The target is a bacterial CENP-V/GFA domain-containing protein.

Target sequence: MTDQSVRMLAGRCLCGAVHFVVADEFRYAANCHCVDCRRTTGSAFKPFAGIERAKFTVTEGADHLQTYGEENAHNGRCGKCGSFLYSVVRDGDYVHVALGPLADEPTIRPSEHIFVGSKAPWYTINDELPQYWAHVAHGPPINR

Starting nanobody, numbered sequentially along the chain: EVQLVESGGGLVQAGGSLRLSCVASGITIAGKAMAWYRQPPGNERDWVATILDDRGKYADSVKGRFTVSRDNAKNTLYLQMNSLEPEDTATYYCWDPDTYIWGQGTLVTVSS

The predicted pose of the binder on its target:
Amino acid sequence: MTDQSVRMLAGRCLCGAVHFVVADEFRYAANCHCVDCRRTTGSAFKPFAGIERAKFTVTEGADHLQTYGEENAHNGRCGKCGSFLYSVVRDGDYVHVALGPLADEPTIRPSEHIFVGSKAPWYTINDELPQYWAHVAHGPPINR
Amino acid sequence: EVQLVESGGGLVQAGGSLRLSCVASGITIAGKAMAWYRQPPGNERDWVATILDDRGKYADSVKGRFTVSRDNAKNTLYLQMNSLEPEDTATYYCWDPDTYIWGQGTLVTVSS
Repeated sequence: MTDQSVRMLAGRCLCGAVHFVVADEFRYAANCHCVDCRRTTGSAFKPFAGIERAKFTVTEGADHLQTYGEENAHNGRCGKCGSFLYSVVRDGDYVHVALGPLADEPTIRPSEHIFVGSKAPWYTINDELPQYWAHVAHGPPINR
Repeated sequence: EVQLVESGGGLVQAGGSLRLSCVASGITIAGKAMAWYRQPPGNERDWVATILDDRGKYADSVKGRFTVSRDNAKNTLYLQMNSLEPEDTATYYCWDPDTYIWGQGTLVTVSS
């Protein structure tokens, strides 16, 4: 047991077959416009937050999870309703949790749009967050 | 298992050229963003180039000398490095920004 309490966030798929918890200690959050994220979510972009894998736990319905990819890098979704829930990344060390399935509001907010070079032409970004053509470390935001 | 395996590094004299390859397995690289980074001895890992579709962007230090490309049929990313300088000495890594997976690297040494 720790002598400090950590706020835990609950999340679930649409049908309720899969539940998870994650510590409110996300290391980063972004809106990713890459083609793979758009295809994975069926959306204009994937809003996600990243955290060490050990701080994310499927609490119910693990036997209903459907994964796509490899043990060290894959997407997880509910096999009953299809809700996209998370990705395992960084060679298995991190998870990127989709923000939409969270029932509790995380403290973190996405701080940027990444891979805007692949942004859907039918979607208009209306916030003032920095927009990067690719990854954040590669120069100033393009903001168009 | 998703793996990225770089090759083509080696010792080259200043002014020379090398072509690095990164073979991907467990993922398909066609149509997605892929990147090259390098880590000079005793220094941090620096971004070199990113390909997105057919478009490349480059760090200022390599513009005009390096070209990123790919062969979708071979699932392979390339970095053509021309007019090499001793400052280009580094371990070169490919990186998949979707999975955040790094290759193991290939060493490039540029001697004067």

The structures and binding outcomes here are all predictions, with no experimental measurements behind them.

## Phenylalanine at 50

What does T50F, in the binder's CDR2, do? It is expected to leave affinity about the same. Threonine touches the target's W133, while phenylalanine also reaches F115, A134 and H135. The binder's R55 loses its contact with W133, which may offset the gain. The starting sequence remains the working design.

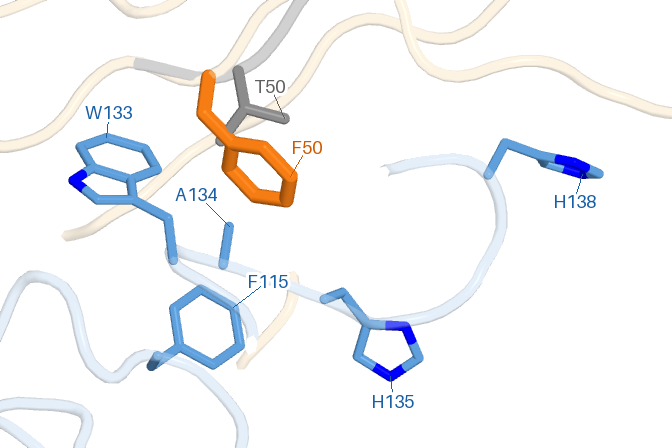
T50F, with the old side chain gray, the new one orange, and target residues including F115, W133 and H135 blue. Throughout, dashed lines are the polar contacts of just the one model drawn; the discussion ignores those that don't recur across predictions.

## Positions 26 and 97

How about G26T/P97E, in CDR1 and CDR3? The pair is expected to reduce affinity sharply and is dropped. G26 only grazes the target's E70, while P97 rests against its F115. A charge beside that ring may be costly, but the mutant cannot be placed reliably, and neither edit is tested alone.

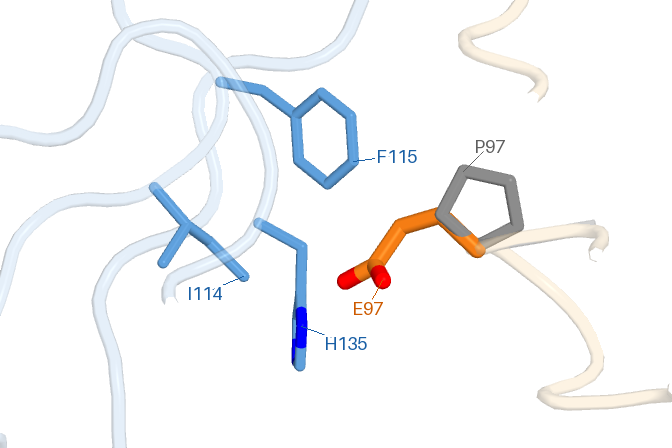
P97E with the target's I114, F115 and H135.

## Positions 52 and 98

Does L52Q/D98H, in CDR2 and CDR3, make a difference? It is expected to enhance affinity, and both edits enter the working design. Glutamine keeps leucine's contacts with the target's G117 and W133, adding hydrogen bonds to the S118 side chain and the backbones of S118 and W133.

Histidine removes a negative charge beside the target's D36 and touches both D36 and C37, while the binder's K32 gains a salt bridge to D36. Either the new hydrogen bonds or the better charge match could be responsible.

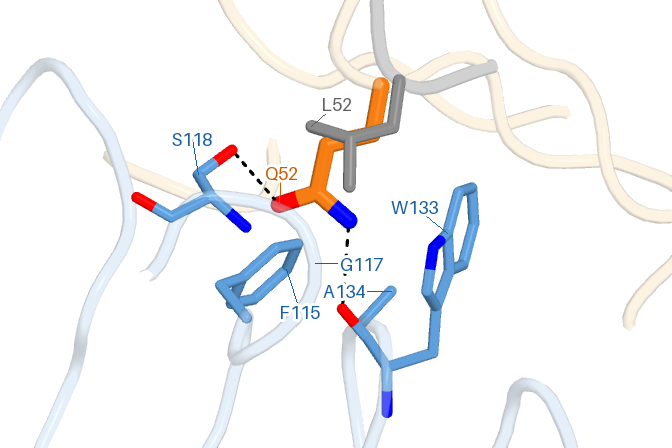
L52Q beside the target's G117, S118 and W133.

## Proline at 100

What happens with Y100P in CDR3? This edit is expected to hurt badly. Tyrosine lies against the target's R90 and H96, whereas the mutant has no dependable binding pose. Proline removes the aromatic ring and constrains the backbone, and either could unsettle the loop. Y100 stays.

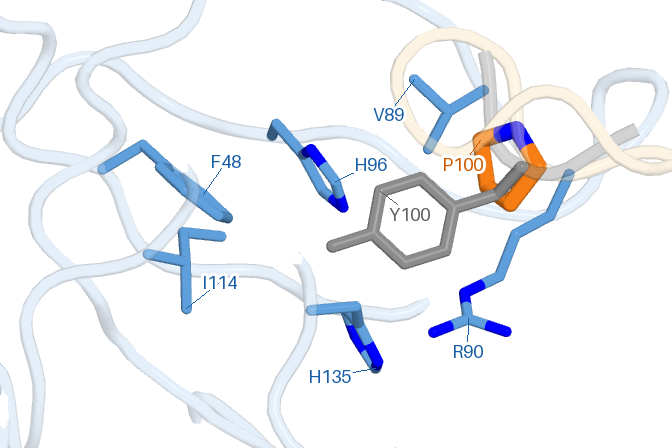
Y100P laid onto the earlier design's pose, near the target's R90 and H96.

## Leucine at 99

And T99L, one step back along CDR3? It is expected to reduce affinity, so T99 stays. Both residues touch the target's A73 and share a backbone hydrogen bond with its R90. The binder's H98 gains contact with target C34, but binder K32 no longer nestles against target D36. The larger leucine may nudge the surrounding loops.

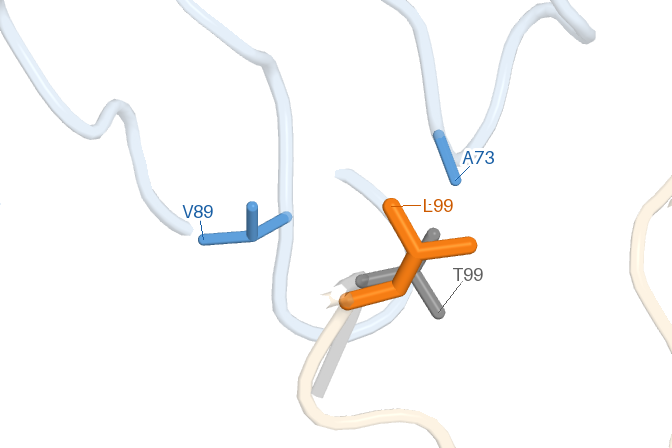
T99L next to the target's A73 and V89.

## Tyrosine at 57

How does K57Y fare in CDR2? A large loss of affinity is expected, and the edit is discarded. Tyrosine touches the target's W133 as lysine does, but its neighbours suffer. The binder's T50 loses W133, and its Q52 loses both the contact with target G117 and the hydrogen bond to the S118 backbone. The loop seems to sit differently without lysine.

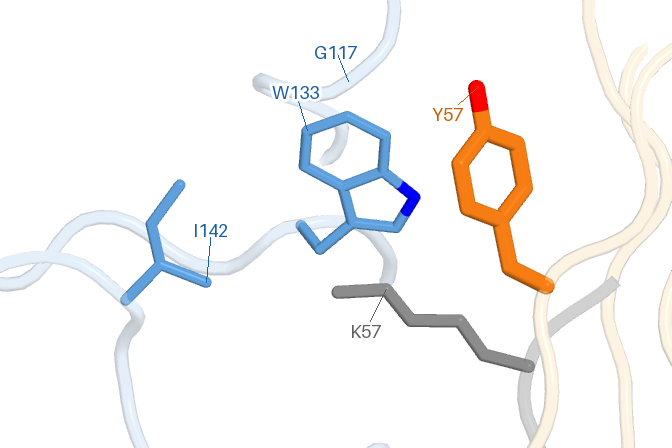
K57Y with the target's G117, W133 and I142.

## Histidine at 101

What comes of I101H in CDR3? It is expected to hurt, so isoleucine remains. Both side chains lie against the target's D91, and the contacts do not explain the difference.

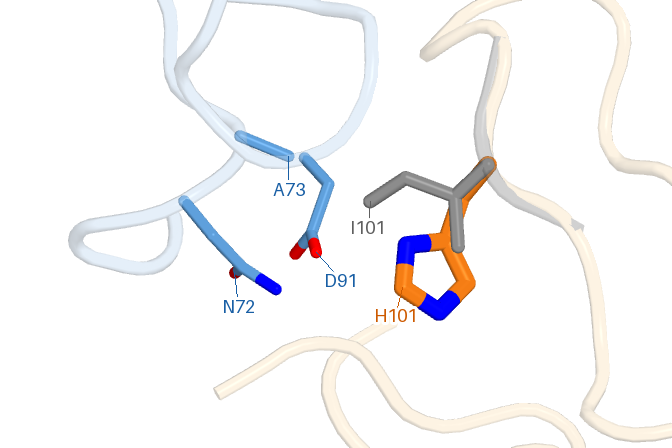
I101H near the target's N72, A73 and D91.

## Threonine at 100

Where does Y100T lead? It is expected to reduce affinity greatly and is set aside. Threonine still touches the target's R90 and adds a hydrogen bond to its backbone, but no longer reaches target H96. The binder's H98 also loses target C37. The new bond apparently cannot replace tyrosine's broad surface.

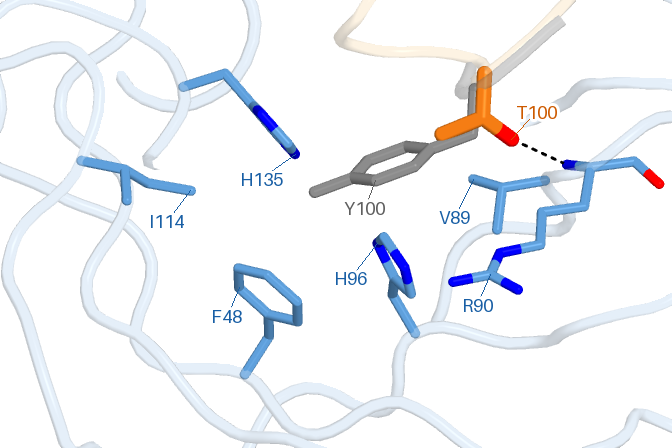
Y100T among the target's V89, R90 and H96.

## Isoleucine at 97

What about P97I in CDR3? This mutant is expected to lose much of its affinity, so proline stays. Isoleucine keeps the contact with the target's F115 and adds C34, yet the binder's Q52 loses its hydrogen bond to the backbone of target S118. Extra bulk here may shift the fit elsewhere.

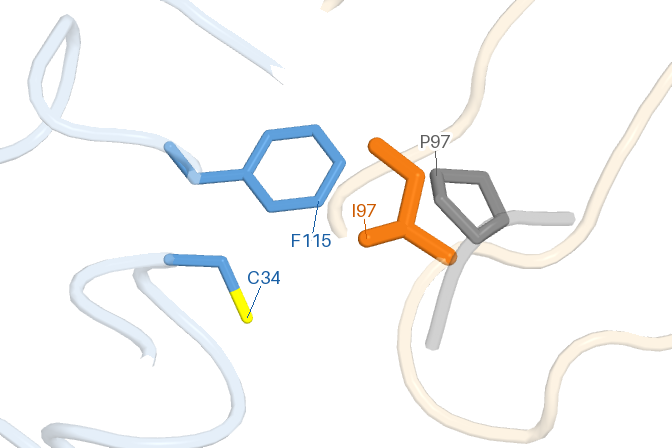
P97I beside the target's C34 and F115.

## Methionine at 57

Does K57M change the picture in CDR2? It is expected to hurt severely, and K57 is kept. Methionine preserves the contact with the target's W133, but the binder's T50 and Q52 suffer the same losses as with tyrosine. Since a ring and a flexible chain fare alike, lysine's charged tip may matter, though no salt bridge is seen.

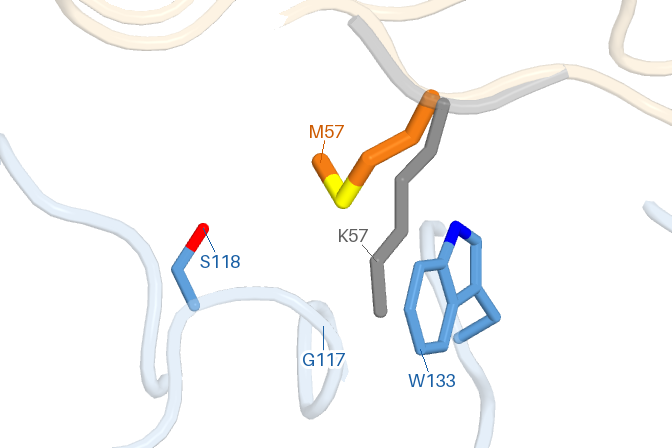
K57M near the target's G117, S118 and W133, with the old binder laid onto the new pose.

## Positions 50 and 100

What follows from T50I/Y100R? Together they are expected to reduce affinity steeply, and neither is retained. In the working design, T50 now touches the target's W133 and H138 and hydrogen-bonds to H138, while Y100 meets R90 and H96. The mutant has no reliable pose. Isoleucine cannot make that hydrogen bond and arginine might repel R90, but their effects cannot be separated.

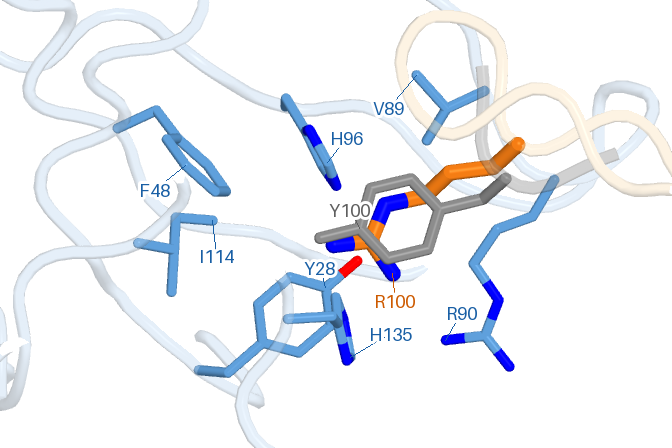
Y100R with the target's F48, R90 and H96.

## Asparagine at 53

How does D53N in CDR2 turn out? It is expected to help, and it joins the working design. Aspartate has no consistent partner, whereas asparagine hydrogen-bonds to the target's G117 backbone and to S118. Its amide can donate hydrogen bonds, which the carboxylate cannot, and that plausibly outweighs the lost contact between binder H98 and target C37.

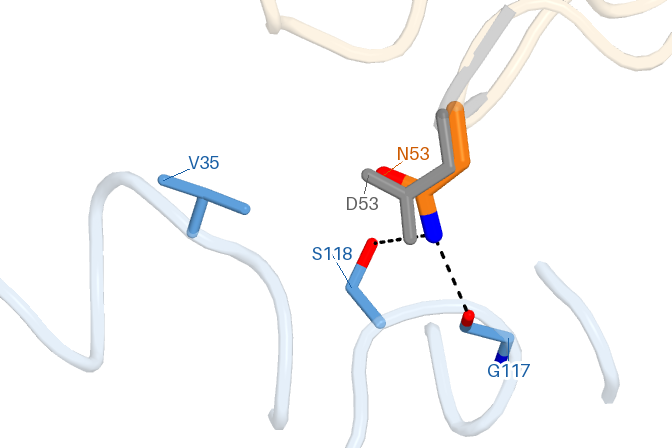
D53N beside the target's V35, G117 and S118.

## Glycine at 97

What is the effect of P97G? This edit is expected to enhance affinity and is carried forward. Glycine gives up most of proline's contact with the target's F115, but the binder's W95 now meets that ring, and its Y100 reaches target H135. Binder E1 loses a contact with target N72. A smaller, more flexible residue may let the aromatic neighbours settle closer.

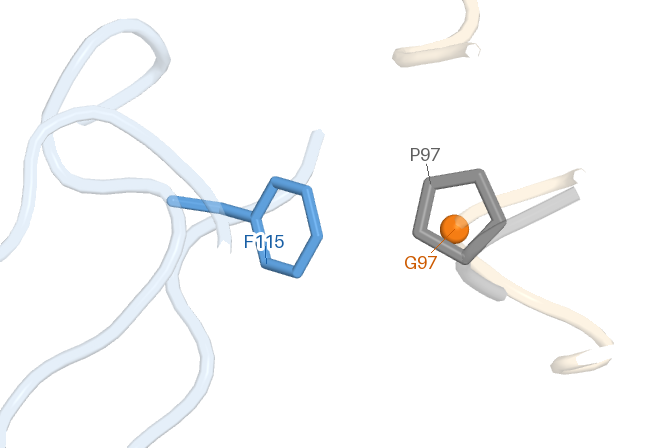
P97G next to the target's F115.

## Positions 26 and 99

Does G26A/T99A shift the balance? Affinity is expected to stay about level, so the working design is unchanged. A26 makes fuller contact with the target's E70 than glycine does. A99 loses target A73 but keeps the backbone hydrogen bond with R90, and the binder's E1 and H98 regain target N72 and C37, respectively. Gains and losses may cancel.

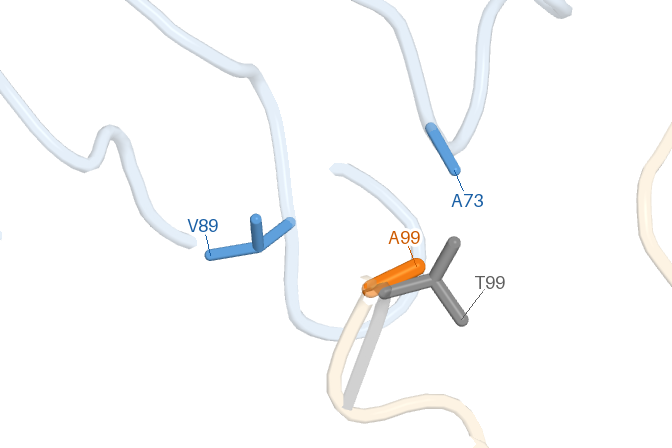
T99A with the target's A73 and V89.

## Positions 100 and 101

What do the adjacent edits Y100I/I101M do? They are expected to hurt greatly and are dropped. I100 keeps the target's R90 but loses H96 and H135, while M101 leaves target D91 and merely brushes A73. The binder's V2 and N53 lose hydrogen bonds, and its W47 loses target A137. Either edit could contribute.

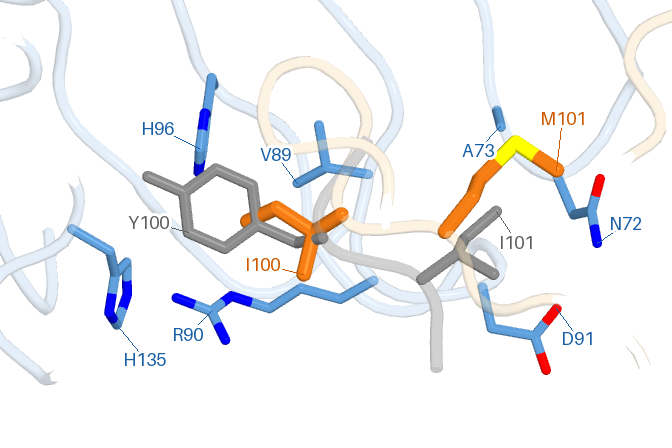
Y100I/I101M near the target's A73, R90, D91, H96 and H135.

## Leucine at 50

And T50L on its own? It is expected to reduce affinity markedly, so threonine stays. Leucine keeps the target's W133 and H138 and adds A134, but gives up the hydrogen bond to H138. That loss may be decisive: the neutral T50F edit is judged against the starting design, where T50 has no such bond to lose.

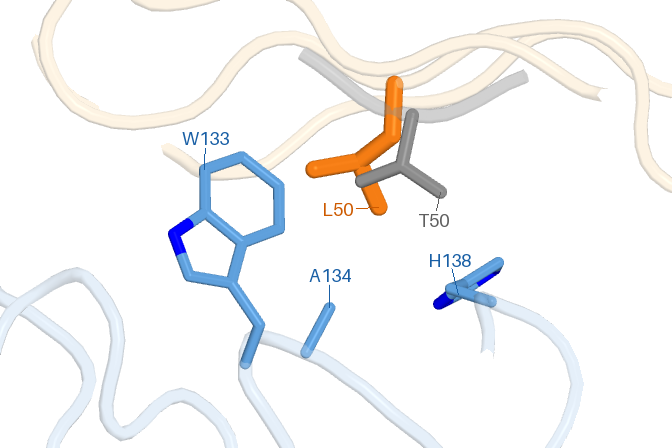
T50L among the target's W133, A134 and H138.

## Arginine at 101

How does I101R compare? It is expected to hurt and is not adopted. Arginine trades the contact with the target's D91 for a salt bridge to E70. Despite some added packing elsewhere, binder V2 loses its hydrogen bond to target N72, binder W47 loses target A137, and binder D96 approaches the like-charged target D36. The salt bridge seems not to repay these costs.

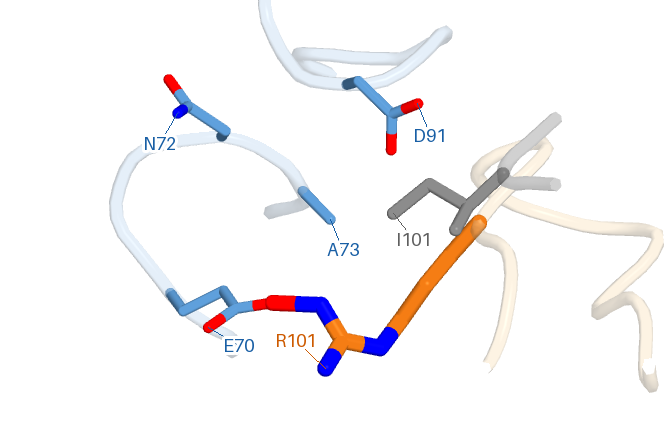
I101R with the target's E70, N72 and D91.

## Positions 97 and 100

What does G97F/Y100D bring? A steep fall in affinity is expected, and both edits are left out. Where glycine only skims the target's F115, phenylalanine meets C32, I114, F115 and H135, while the binder's W95 loses F115. D100 touches target V89 and forms a salt bridge with R90, but loses H96 and H135. Crowding at 97, the missing tyrosine or both may be to blame.

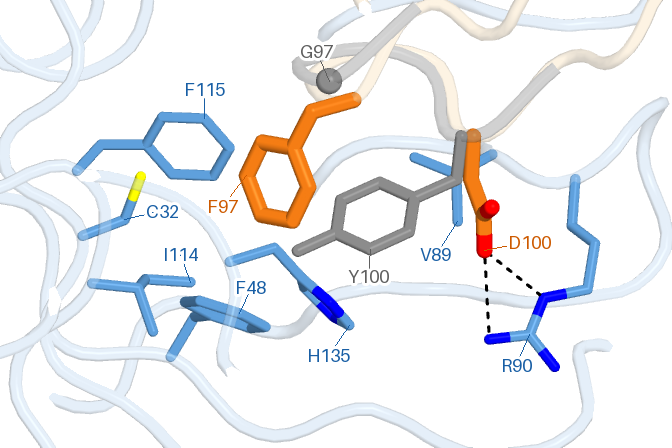
G97F/Y100D among the target's V89, R90, I114, F115 and H135.

## What the target wants

The best design overall carries L52Q/D53N/P97G/D98H. Its interface is confidently predicted, and the edits together are expected to enhance affinity greatly over the start.

Final sequence: EVQLVESGGGLVQAGGSLRLSCVASGITIAGKAMAWYRQPPGNERDWVATIQNDRGKYADSVKGRFTVSRDNAKNTLYLQMNSLEPEDTATYYCWDGHTYIWGQGTLVTVSS

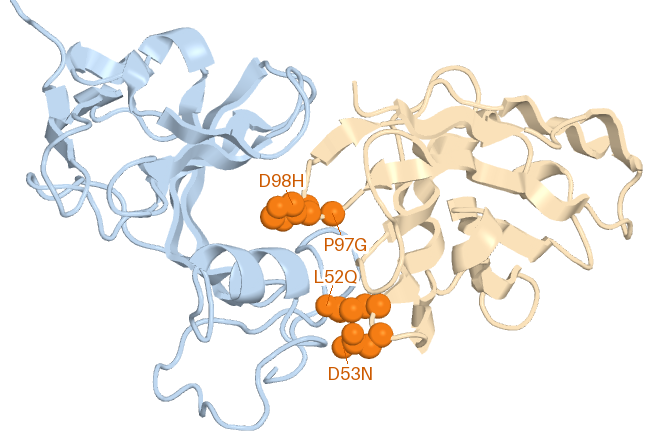
The final complex, with the target pale blue, the binder pale orange and the side chains that differ from the start as orange spheres.

In CDR2, the predictions favor polar side chains that both pack and hydrogen-bond. That means amides at 52 and 53 facing the target's G117 and S118, threonine at 50 for its H138, and lysine at 57 beside its W133.

In CDR3, they favor glycine at 97 between the aromatic W95 and Y100, which together cover the target's F115, H135, R90 and H96. Position 99 suits a small residue whose backbone pairs with target R90, and 101 suits isoleucine. Histidine is preferred to an acid at 98, beside target D36, though that edit is only tested together with L52Q.

The predictions argue against bulk at 97, leucine at 50 or 99, and the replacements tried for K57, Y100 and I101. On this surface, a new contact or salt bridge is not enough to raise predicted affinity if the surrounding residues lose their fit.